Mutational analysis of a nanobody designed against a bacterial DUF5666 domain-containing protein

The target was a bacterial DUF5666 domain-containing protein with the sequence: MVTMLATVVQSWNTTQVLVTDNSNGQEVLVNTSFNTGNLSAGDQVRIVYDGIMTASIPPQISAQSICVQRLY

The starting nanobody, numbered sequentially rather than by an antibody scheme, was: EVQLLESGGGEVQPGGSLRLSCAASGFTVSTSKMSWYRQAPGKQREWVSVIIHGGTTLYAESVKGRFTISRDNAKNTLYLQMSSLRAEDTAVYYCAKTDVLSPDSLKKYWGQGTLVTVKP

Here is the predicted structure of the unmutated complex.
């Protein structure tokens, strides 16, 4: 399992959220089997996934979990 | 139509400073994901910094603490303040806007670039 620290760009619906990977600025579409409708643009999140990204634009991942992080 | 016009590049000594500007038209900078990239001769274009809707800023590790991304919403202009410049910062710097068209469709718009040369 791999962890991504990311910033929410836009929540599309309850199972799809676009984020920016904090390490490289890359847009990533995050797909889930759980409700993500409470994420807002600018939220800092920790995402756990299997390390697999699709070759699409944006790349997509399937998240095992998403946790909101508080910015200092 | 979306236009991005970079300026402010030039020659500078190591340790010097430059401020790059990206004048935007056809959209509002304050509500857009705006980035700086750079490309050194013979290398791939690399990400430098981004400012996201809501004002969150992120930096590549190689520039953290030396570069500052900002915007002036009244002038609809993106900036990159560069300090403590090094030879390895020599590159063409590009302003970029990322549009999100749908959950799985993005469009990036690029400026023409502005050259920064750090001469020993």
């Amino acid at each position: 399992m791999v962890t991504m620290l990311a910033t929410v760009v836009q929540s599309w619906n309850t199972t799809q959220v676009l984020v920016t990977d904090n390490s490289n600025g890359q847009e990533v579409l995050v797909n889930t089997s759980f409700n993500t409708g409470n994420l807002s643009a600018g939220d800092q999140v920790r995402i756990v996934y299997d390390g697999i990204m699709t070759a699409s634009i944006p790349p997509q991942i399937s998240a095992q979990s998403i946790c909101v992080q508080r910015l200092y | 139509e979306v236009q991005l016009l970079e300026s402010g590049g030039g020659e500078v000594q190591p340790g010097g400073s430059l401020r790059l500007s990206c004048a935007a038209s056809g959209f509002t900078v304050s509500t857009s994901k705006m980035s700086w990239y750079r490309q050194a001769p013979g290398k791939q274009r690399e990400w430098v910094s981004v400012i996201i809707h809501g004002g969150t800023t992120l930096y590549a590790e190689s520039v953290k603490g030396r570069f500052t991304i900002s915007r002036d919403n009244a002038k609809n202009t993106l900036y990159l303040q560069m300090s403590s410049l090094r030879a390895e910062d020599t590159a063409v710097y590009y302003c970029a806007k990322t549009d999100v068209l749908s959950p799985d469709s993005l469009k990036k718009y690029w400026g023409q670039g502005t050259l920064v040369t750090v001469k020993p």

Nothing was tested at the bench, and all structures and effects on binding are computational predictions.

The first variant carried L106H in the nanobody's CDR3, where the leucine lay against target E27 and P58. The mutation was predicted to weaken binding, and the starting design remained the current lead. No reliable pose was obtained, but a polar imidazole may be a poor substitute for an aliphatic group beside a proline ring.

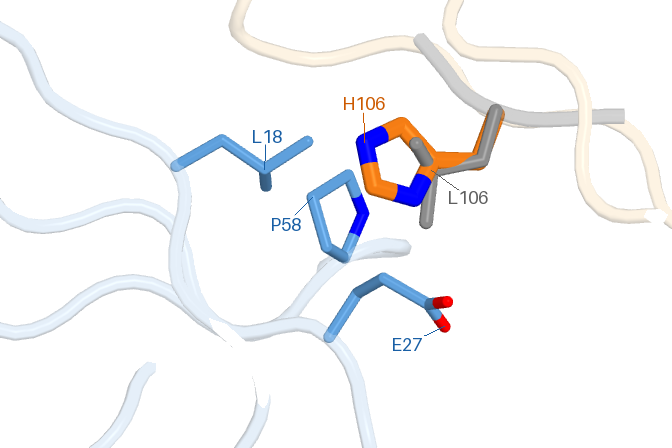
L106H is shown with the old side chain in gray, the new one in orange, and target L18, E27 and P58 in blue. In every panel, a dashed line is a polar contact in that particular model; only those that persist from model to model count as bonds in the text.

In the same loop, P103Y replaced a proline that rested on target W12, Q16 and L29. It was predicted to be damaging and was dropped. The variant could not be placed with confidence; possibly the tyrosine ring was too bulky for the space between these residues.

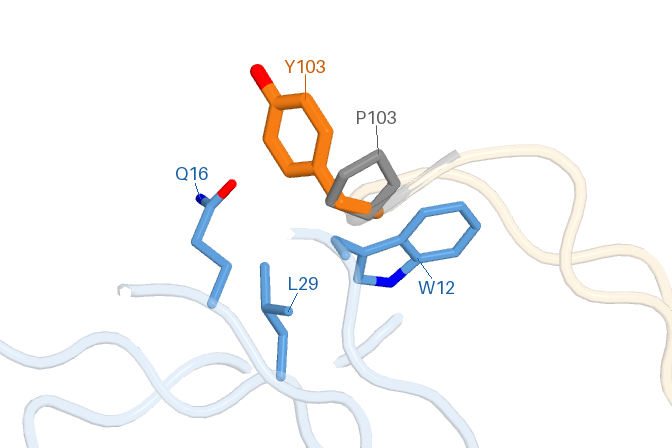
P103Y is shown with target W12, Q16 and L29.

S102I altered the neighbouring serine, which only grazed target W12. Weaker binding was predicted, so the serine stayed. With the bound arrangement uncertain, the cause was unclear, but adding a hydrophobic group near a tryptophan did not by itself help.

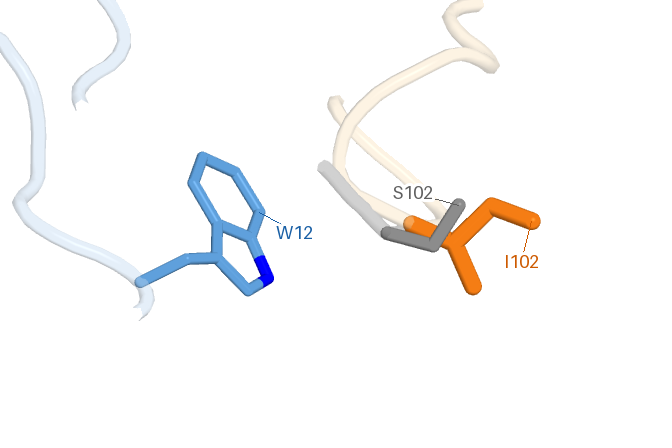
S102I is shown beside target W12.

D104M removed a CDR3 charge lying at the fringe of target L29, I57, P58 and Q60. The mutation was predicted to be tolerated and was not retained. The methionine settled against target Q60, while binder K33 lost its packing on target V9 and binder P103 lost target Q16, changes that may have offset one another.

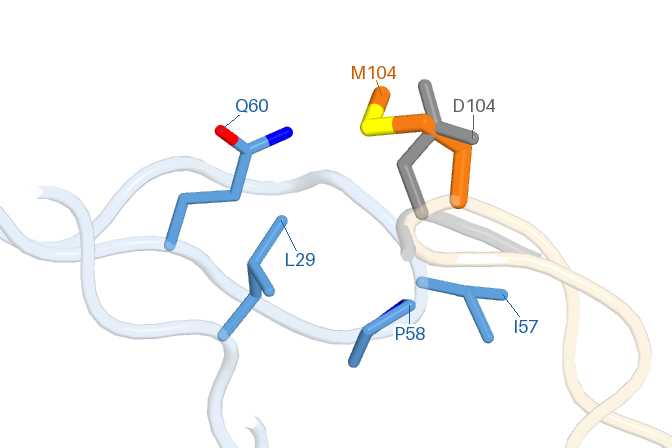
D104M is shown with target L29, I57, P58 and Q60.

In CDR2, G54T added a side chain where glycine had made no consistent contact. It was predicted to strengthen binding greatly, and this variant became the current lead. The threonine packed against target A41, although binder I52 lost contact with target T7. The gain probably came from covering a small nonpolar patch that glycine could not reach.

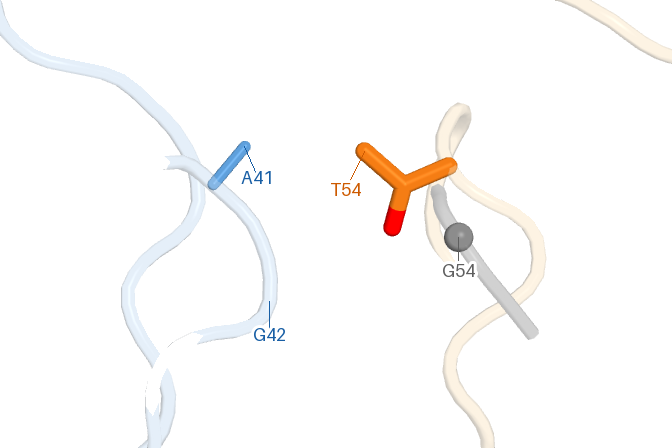
G54T is shown with target A41 and G42.

T98S removed a methyl group from a CDR3 threonine that both packed against and hydrogen-bonded to target E27. The predicted effect was neutral, and threonine was kept. Serine preserved the hydrogen bond without the packing, suggesting that the methyl contributed little. Elsewhere, binder K33 replaced binder L58 against target T20.

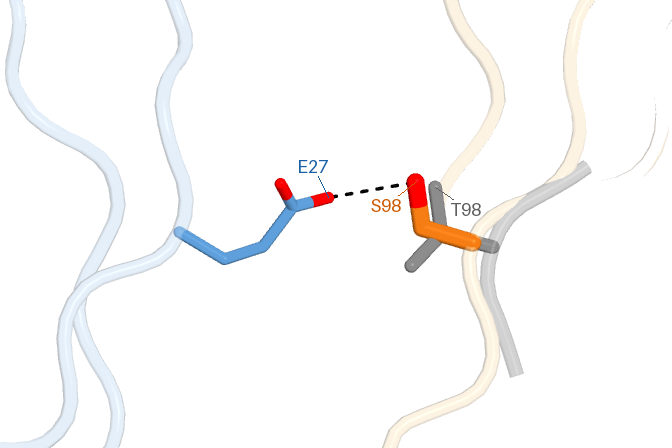
T98S is shown beside target E27.

The next variant combined K33T+D104T+K108R. In CDR1, K33 had packed against target V9 and E27, and both binder lysines formed salt bridges with that glutamate; binder D104 only skirted target I57, P58 and Q60. The set was predicted to be tolerated and was not adopted. Binder T33 lost the salt bridge and scarcely reached target V9, while binder R108 kept its bridge and T104 stayed peripheral. A new hydrogen bond from binder H53 to the backbone of target V9 may have compensated.

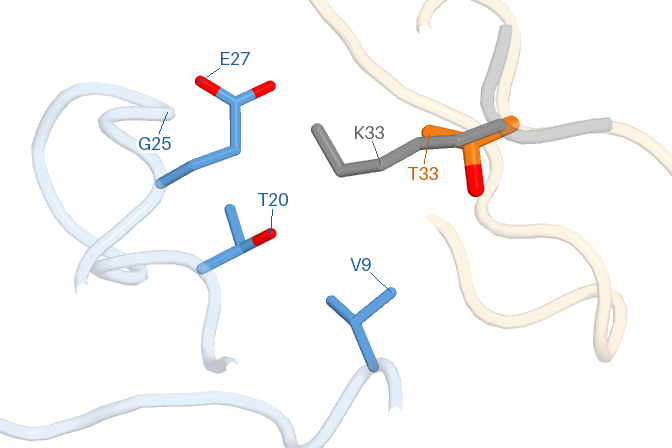
K33T is shown with target V9, T20, G25 and E27.

H53Y enlarged a CDR2 histidine that lightly touched target V9 and A41. Binding was predicted to weaken, and the histidine was retained. The tyrosine gained packing against target A41, so the contacts did not explain the result.

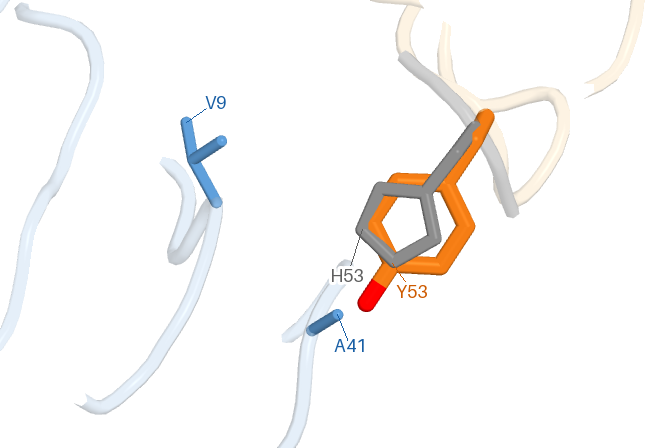
H53Y is shown with target V9 and A41.

P103E placed a carboxylate where the CDR3 proline met target W12, Q16 and L29. This was predicted to be severely damaging and was discarded. No dependable pose emerged, but stripping water from a charge between tryptophan and leucine side chains would plausibly be costly.

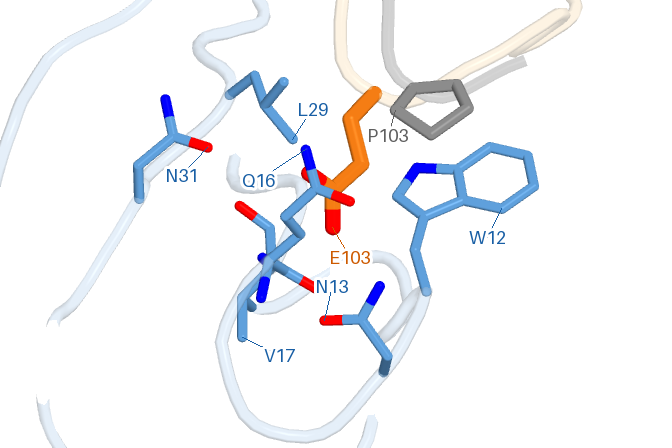
P103E is laid onto the earlier design's pose, with target residues including W12, Q16 and L29.

T54F+T98H+L106F introduced aromatic rings at binder positions that had contacted, respectively, target A41, target E27, and target E27 and P58. The combination was predicted to weaken binding sharply, leaving the current lead unchanged. Binder F54 spread over target T7, A41 and G42, and binder H98 kept the hydrogen bond to target E27, but binder F106 retained only target P58. Contacts shifted elsewhere too: binder K33 gained hydrogen bonds, while packing was lost at target V9, T20 and L29. The added bulk may have disturbed the overall fit, though no single mutation could be blamed.

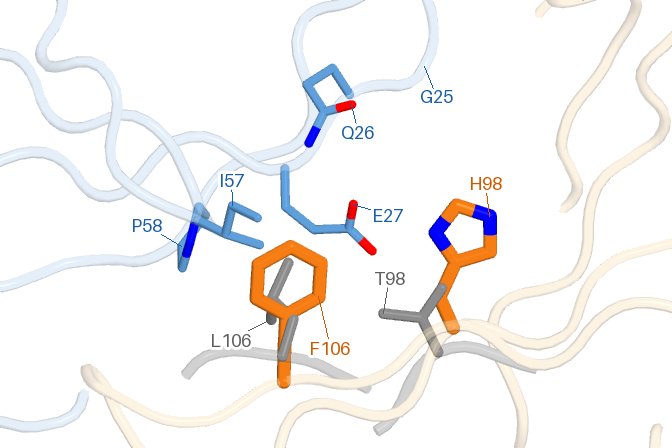
L106F and T98H are shown with target G25, Q26, E27, I57 and P58.

K33Y exchanged the CDR1 lysine that lay across target V9 and paired with the charge of target E27. The mutation was predicted to be advantageous and joined G54T in the current lead. Tyrosine kept the packing against both residues and formed hydrogen bonds to target T20 and E27. A rigid ring with a polar tip apparently suited this mixed strand surface well enough to outweigh the lost salt bridge.

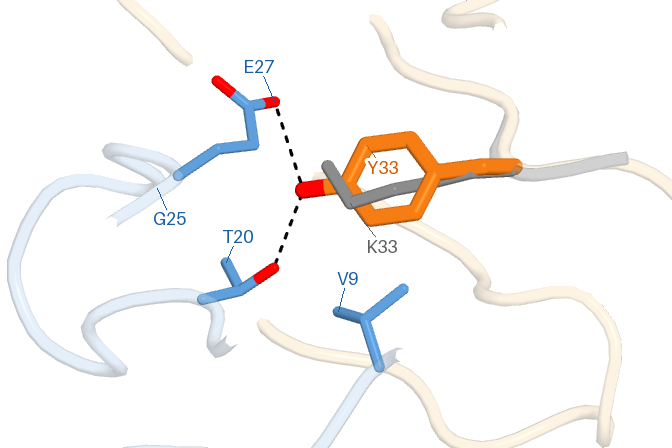
K33Y is shown with target V9, T20, G25 and E27.

S102L+D104L+K108R altered CDR3, where the serine brushed target W12, the aspartate bordered target L29, I57, P58 and Q60, and the lysine paired with target E27. Together they were predicted to be damaging, and none was kept. Both leucines packed against target W12, binder L104 also reached target L29, and the arginine maintained the salt bridge. Binder P103, however, lost its packing on target W12, Q16 and L29, suggesting that the leucines displaced a better-fitting contact.

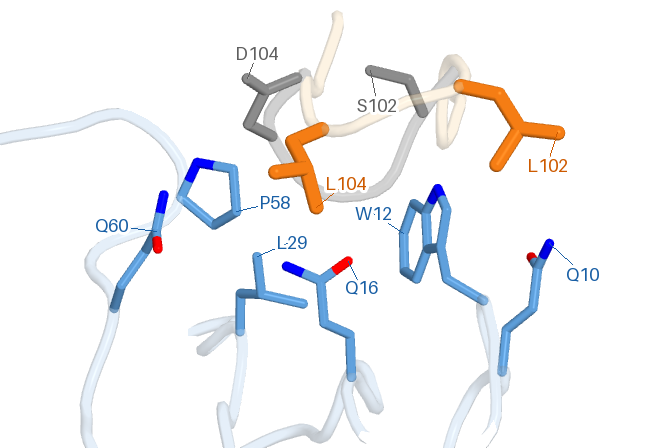
D104L and S102L are shown with target residues including W12, Q16 and L29.

V50D put a charge in place of a CDR2 valine in marginal contact with target T20. It was predicted to weaken binding and was set aside. The aspartate made no firmer contact, binder Y33 lost its hydrogen bond to target T20, and binder L58 shifted from target T20 and N22 to T7. An unpaired carboxylate probably unsettled its neighbours, despite new CDR2 packing against target A41 and G42.

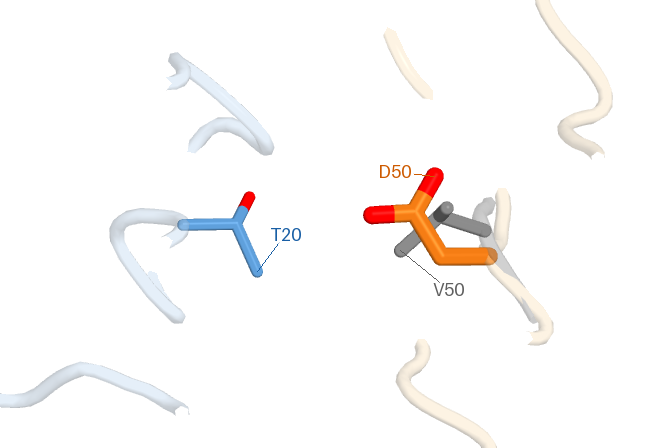
V50D is shown beside target T20.

Y33R returned a positive charge to the site where tyrosine packed against target V9 and E27 and hydrogen-bonded to target T20 and E27. A large weakening of binding was predicted, and tyrosine stayed. Arginine formed a salt bridge with target E27 and hydrogen bonds to target T20 and the G25 backbone, but no longer covered target V9. These polar contacts seemingly could not replace the fit of the ring, although they left the size of the loss unexplained.

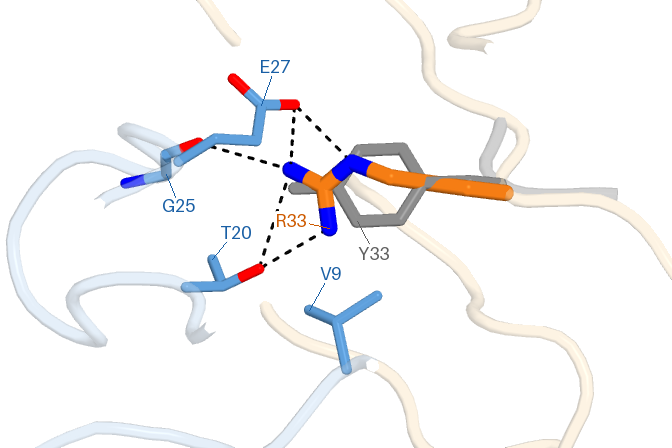
Y33R is shown with target V9, T20, G25 and E27.

In T54N+V100I+D104T, the outgoing threonine had packed against target A41 and the valine against target W12 and L18, while the aspartate lay loosely by target L29, I57, P58 and Q60. The variant was predicted to be advantageous and became the current lead. Binder N54 kept its packing and added a hydrogen bond to the backbone of target A41, and binder I52 and T56 gained contacts with target V9 and G42, respectively. Binder I100 met the same partners as the valine, and binder T104 remained peripheral. The backbone bond and fuller hydrophobic packing were both plausible contributors, but their effects were not separated.

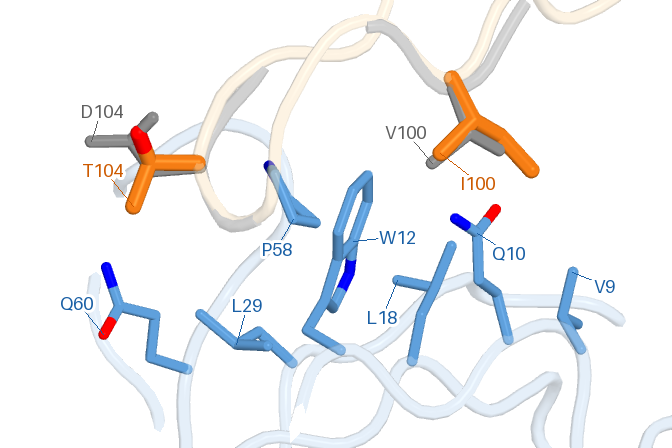
V100I and D104T are shown with target residues including W12, L18, L29 and P58.

Y33R+H53F+I100P changed all three CDRs. The tyrosine had engaged target V9, T20 and E27, the histidine target V9, and the isoleucine target W12 and L18. This set was predicted to be highly damaging and was not carried forward. Arginine packed against target V9 without the tyrosine's hydrogen bonds, phenylalanine lay against target A41, proline met target Q10, W12 and L18, and binder I52 lost target V9. Y33R probably contributed, given its effect alone, but the other mutations may have as well.

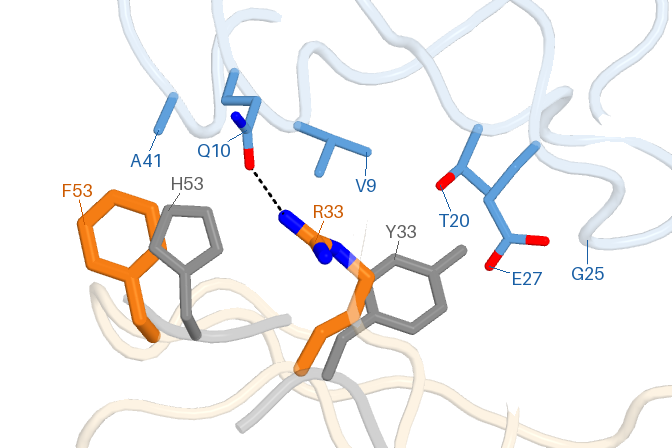
Y33R and H53F are shown with target residues including V9, T20, E27 and A41.

Y33N+Y59W+L106E replaced the same CDR1 tyrosine, a CDR2 tyrosine that just reached target N22, and the CDR3 leucine on target E27 and P58. The prediction was for weaker binding, so the current lead stood. Binder N33 hardly touched target V9, and binder W59 remained marginal. Binder E106 packed against target I57 and P58 but brought its charge close to target E27. Repulsion and the loss of the CDR1 ring were both likely costs.

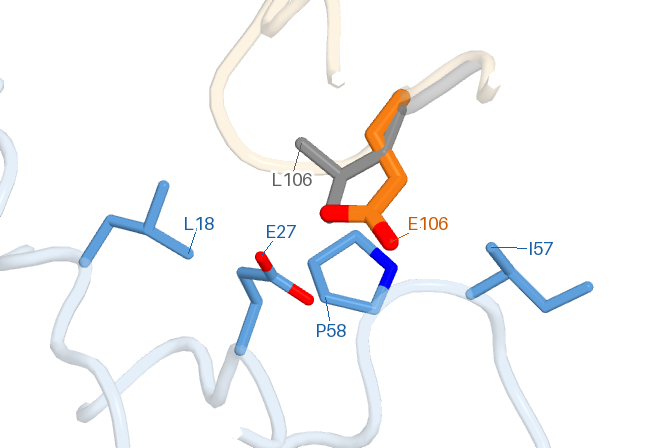
L106E is shown with target L18, E27, I57 and P58.

P103S substituted a small polar residue for the proline, which in the current lead rested on target W12 and L29. It was predicted to be tolerated but was not adopted. Serine kept both contacts, implying that the proline ring was not essential in this background.

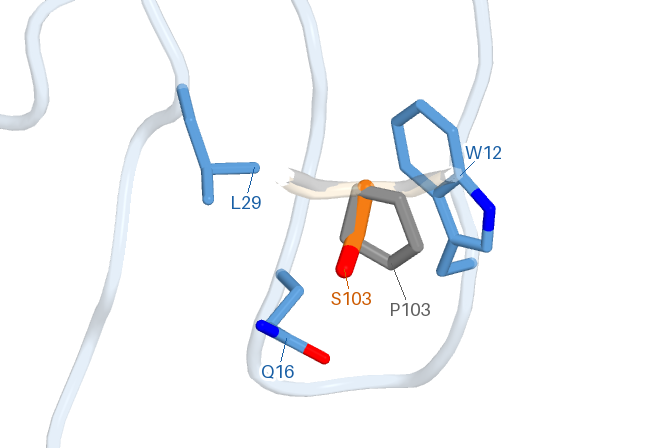
P103S is shown with target W12, Q16 and L29.

P103I put a branched aliphatic group at the same site on target W12 and L29. Predicted binding was essentially unchanged, and proline was retained. Isoleucine also preserved both contacts. The site therefore appeared to accept compact, uncharged residues, although tyrosine and glutamate had been tried in earlier leads.

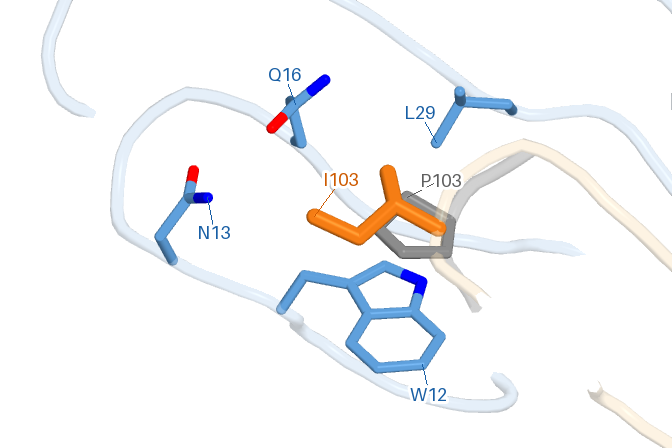
P103I is shown with target W12, N13, Q16 and L29.

The best design overall differed from the start by K33Y+G54N+V100I+D104T and was predicted to bind far more strongly, with a confidently modelled interface. Its sequence was: EVQLLESGGGEVQPGGSLRLSCAASGFTVSTSYMSWYRQAPGKQREWVSVIIHNGTTLYAESVKGRFTISRDNAKNTLYLQMSSLRAEDTAVYYCAKTDILSPTSLKKYWGQGTLVTVKP

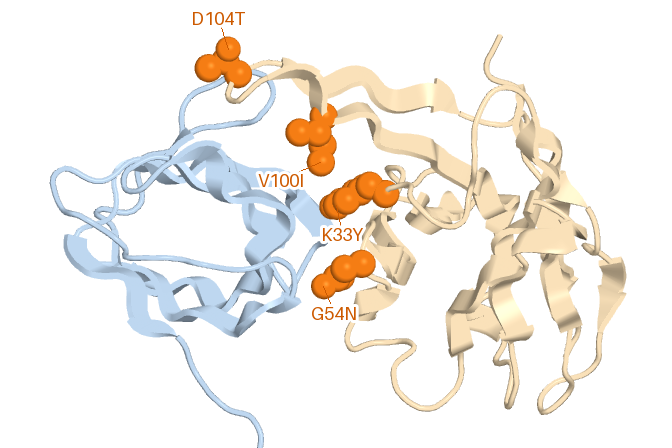
The final complex is shown with the target in pale blue, the binder in pale orange, and side chains that differ from the start as orange spheres.

Taken together, the predictions favored a binder that covered the target's strands with closely fitting side chains and a few well-placed polar groups. Tyrosine was preferred at binder position 33, where it lay on target V9 and hydrogen-bonded to target T20 and E27. Binder position 54 benefited from a modest side chain against target A41, either threonine or, in combination with other mutations, asparagine. In CDR3, the preferred arrangement was a branched aliphatic residue at 100 against target W12 and L18, a compact uncharged residue at 103 against target W12 and L29, leucine at 106 against target P58, and a positive charge at 108 paired with target E27. Binder I52, H53, T56 and L58 extended the packing, as did framework W47 against the target's S23 to G25 stretch, while binder position 104 was comparatively permissive.

The predictions disfavored arginine at binder position 33, tyrosine at 53 or 103, histidine at 106, and acidic residues at 50, 103 and probably 106. They also argued against larger hydrophobic residues at 102 and against added bulk that gained new contacts at the expense of existing ones.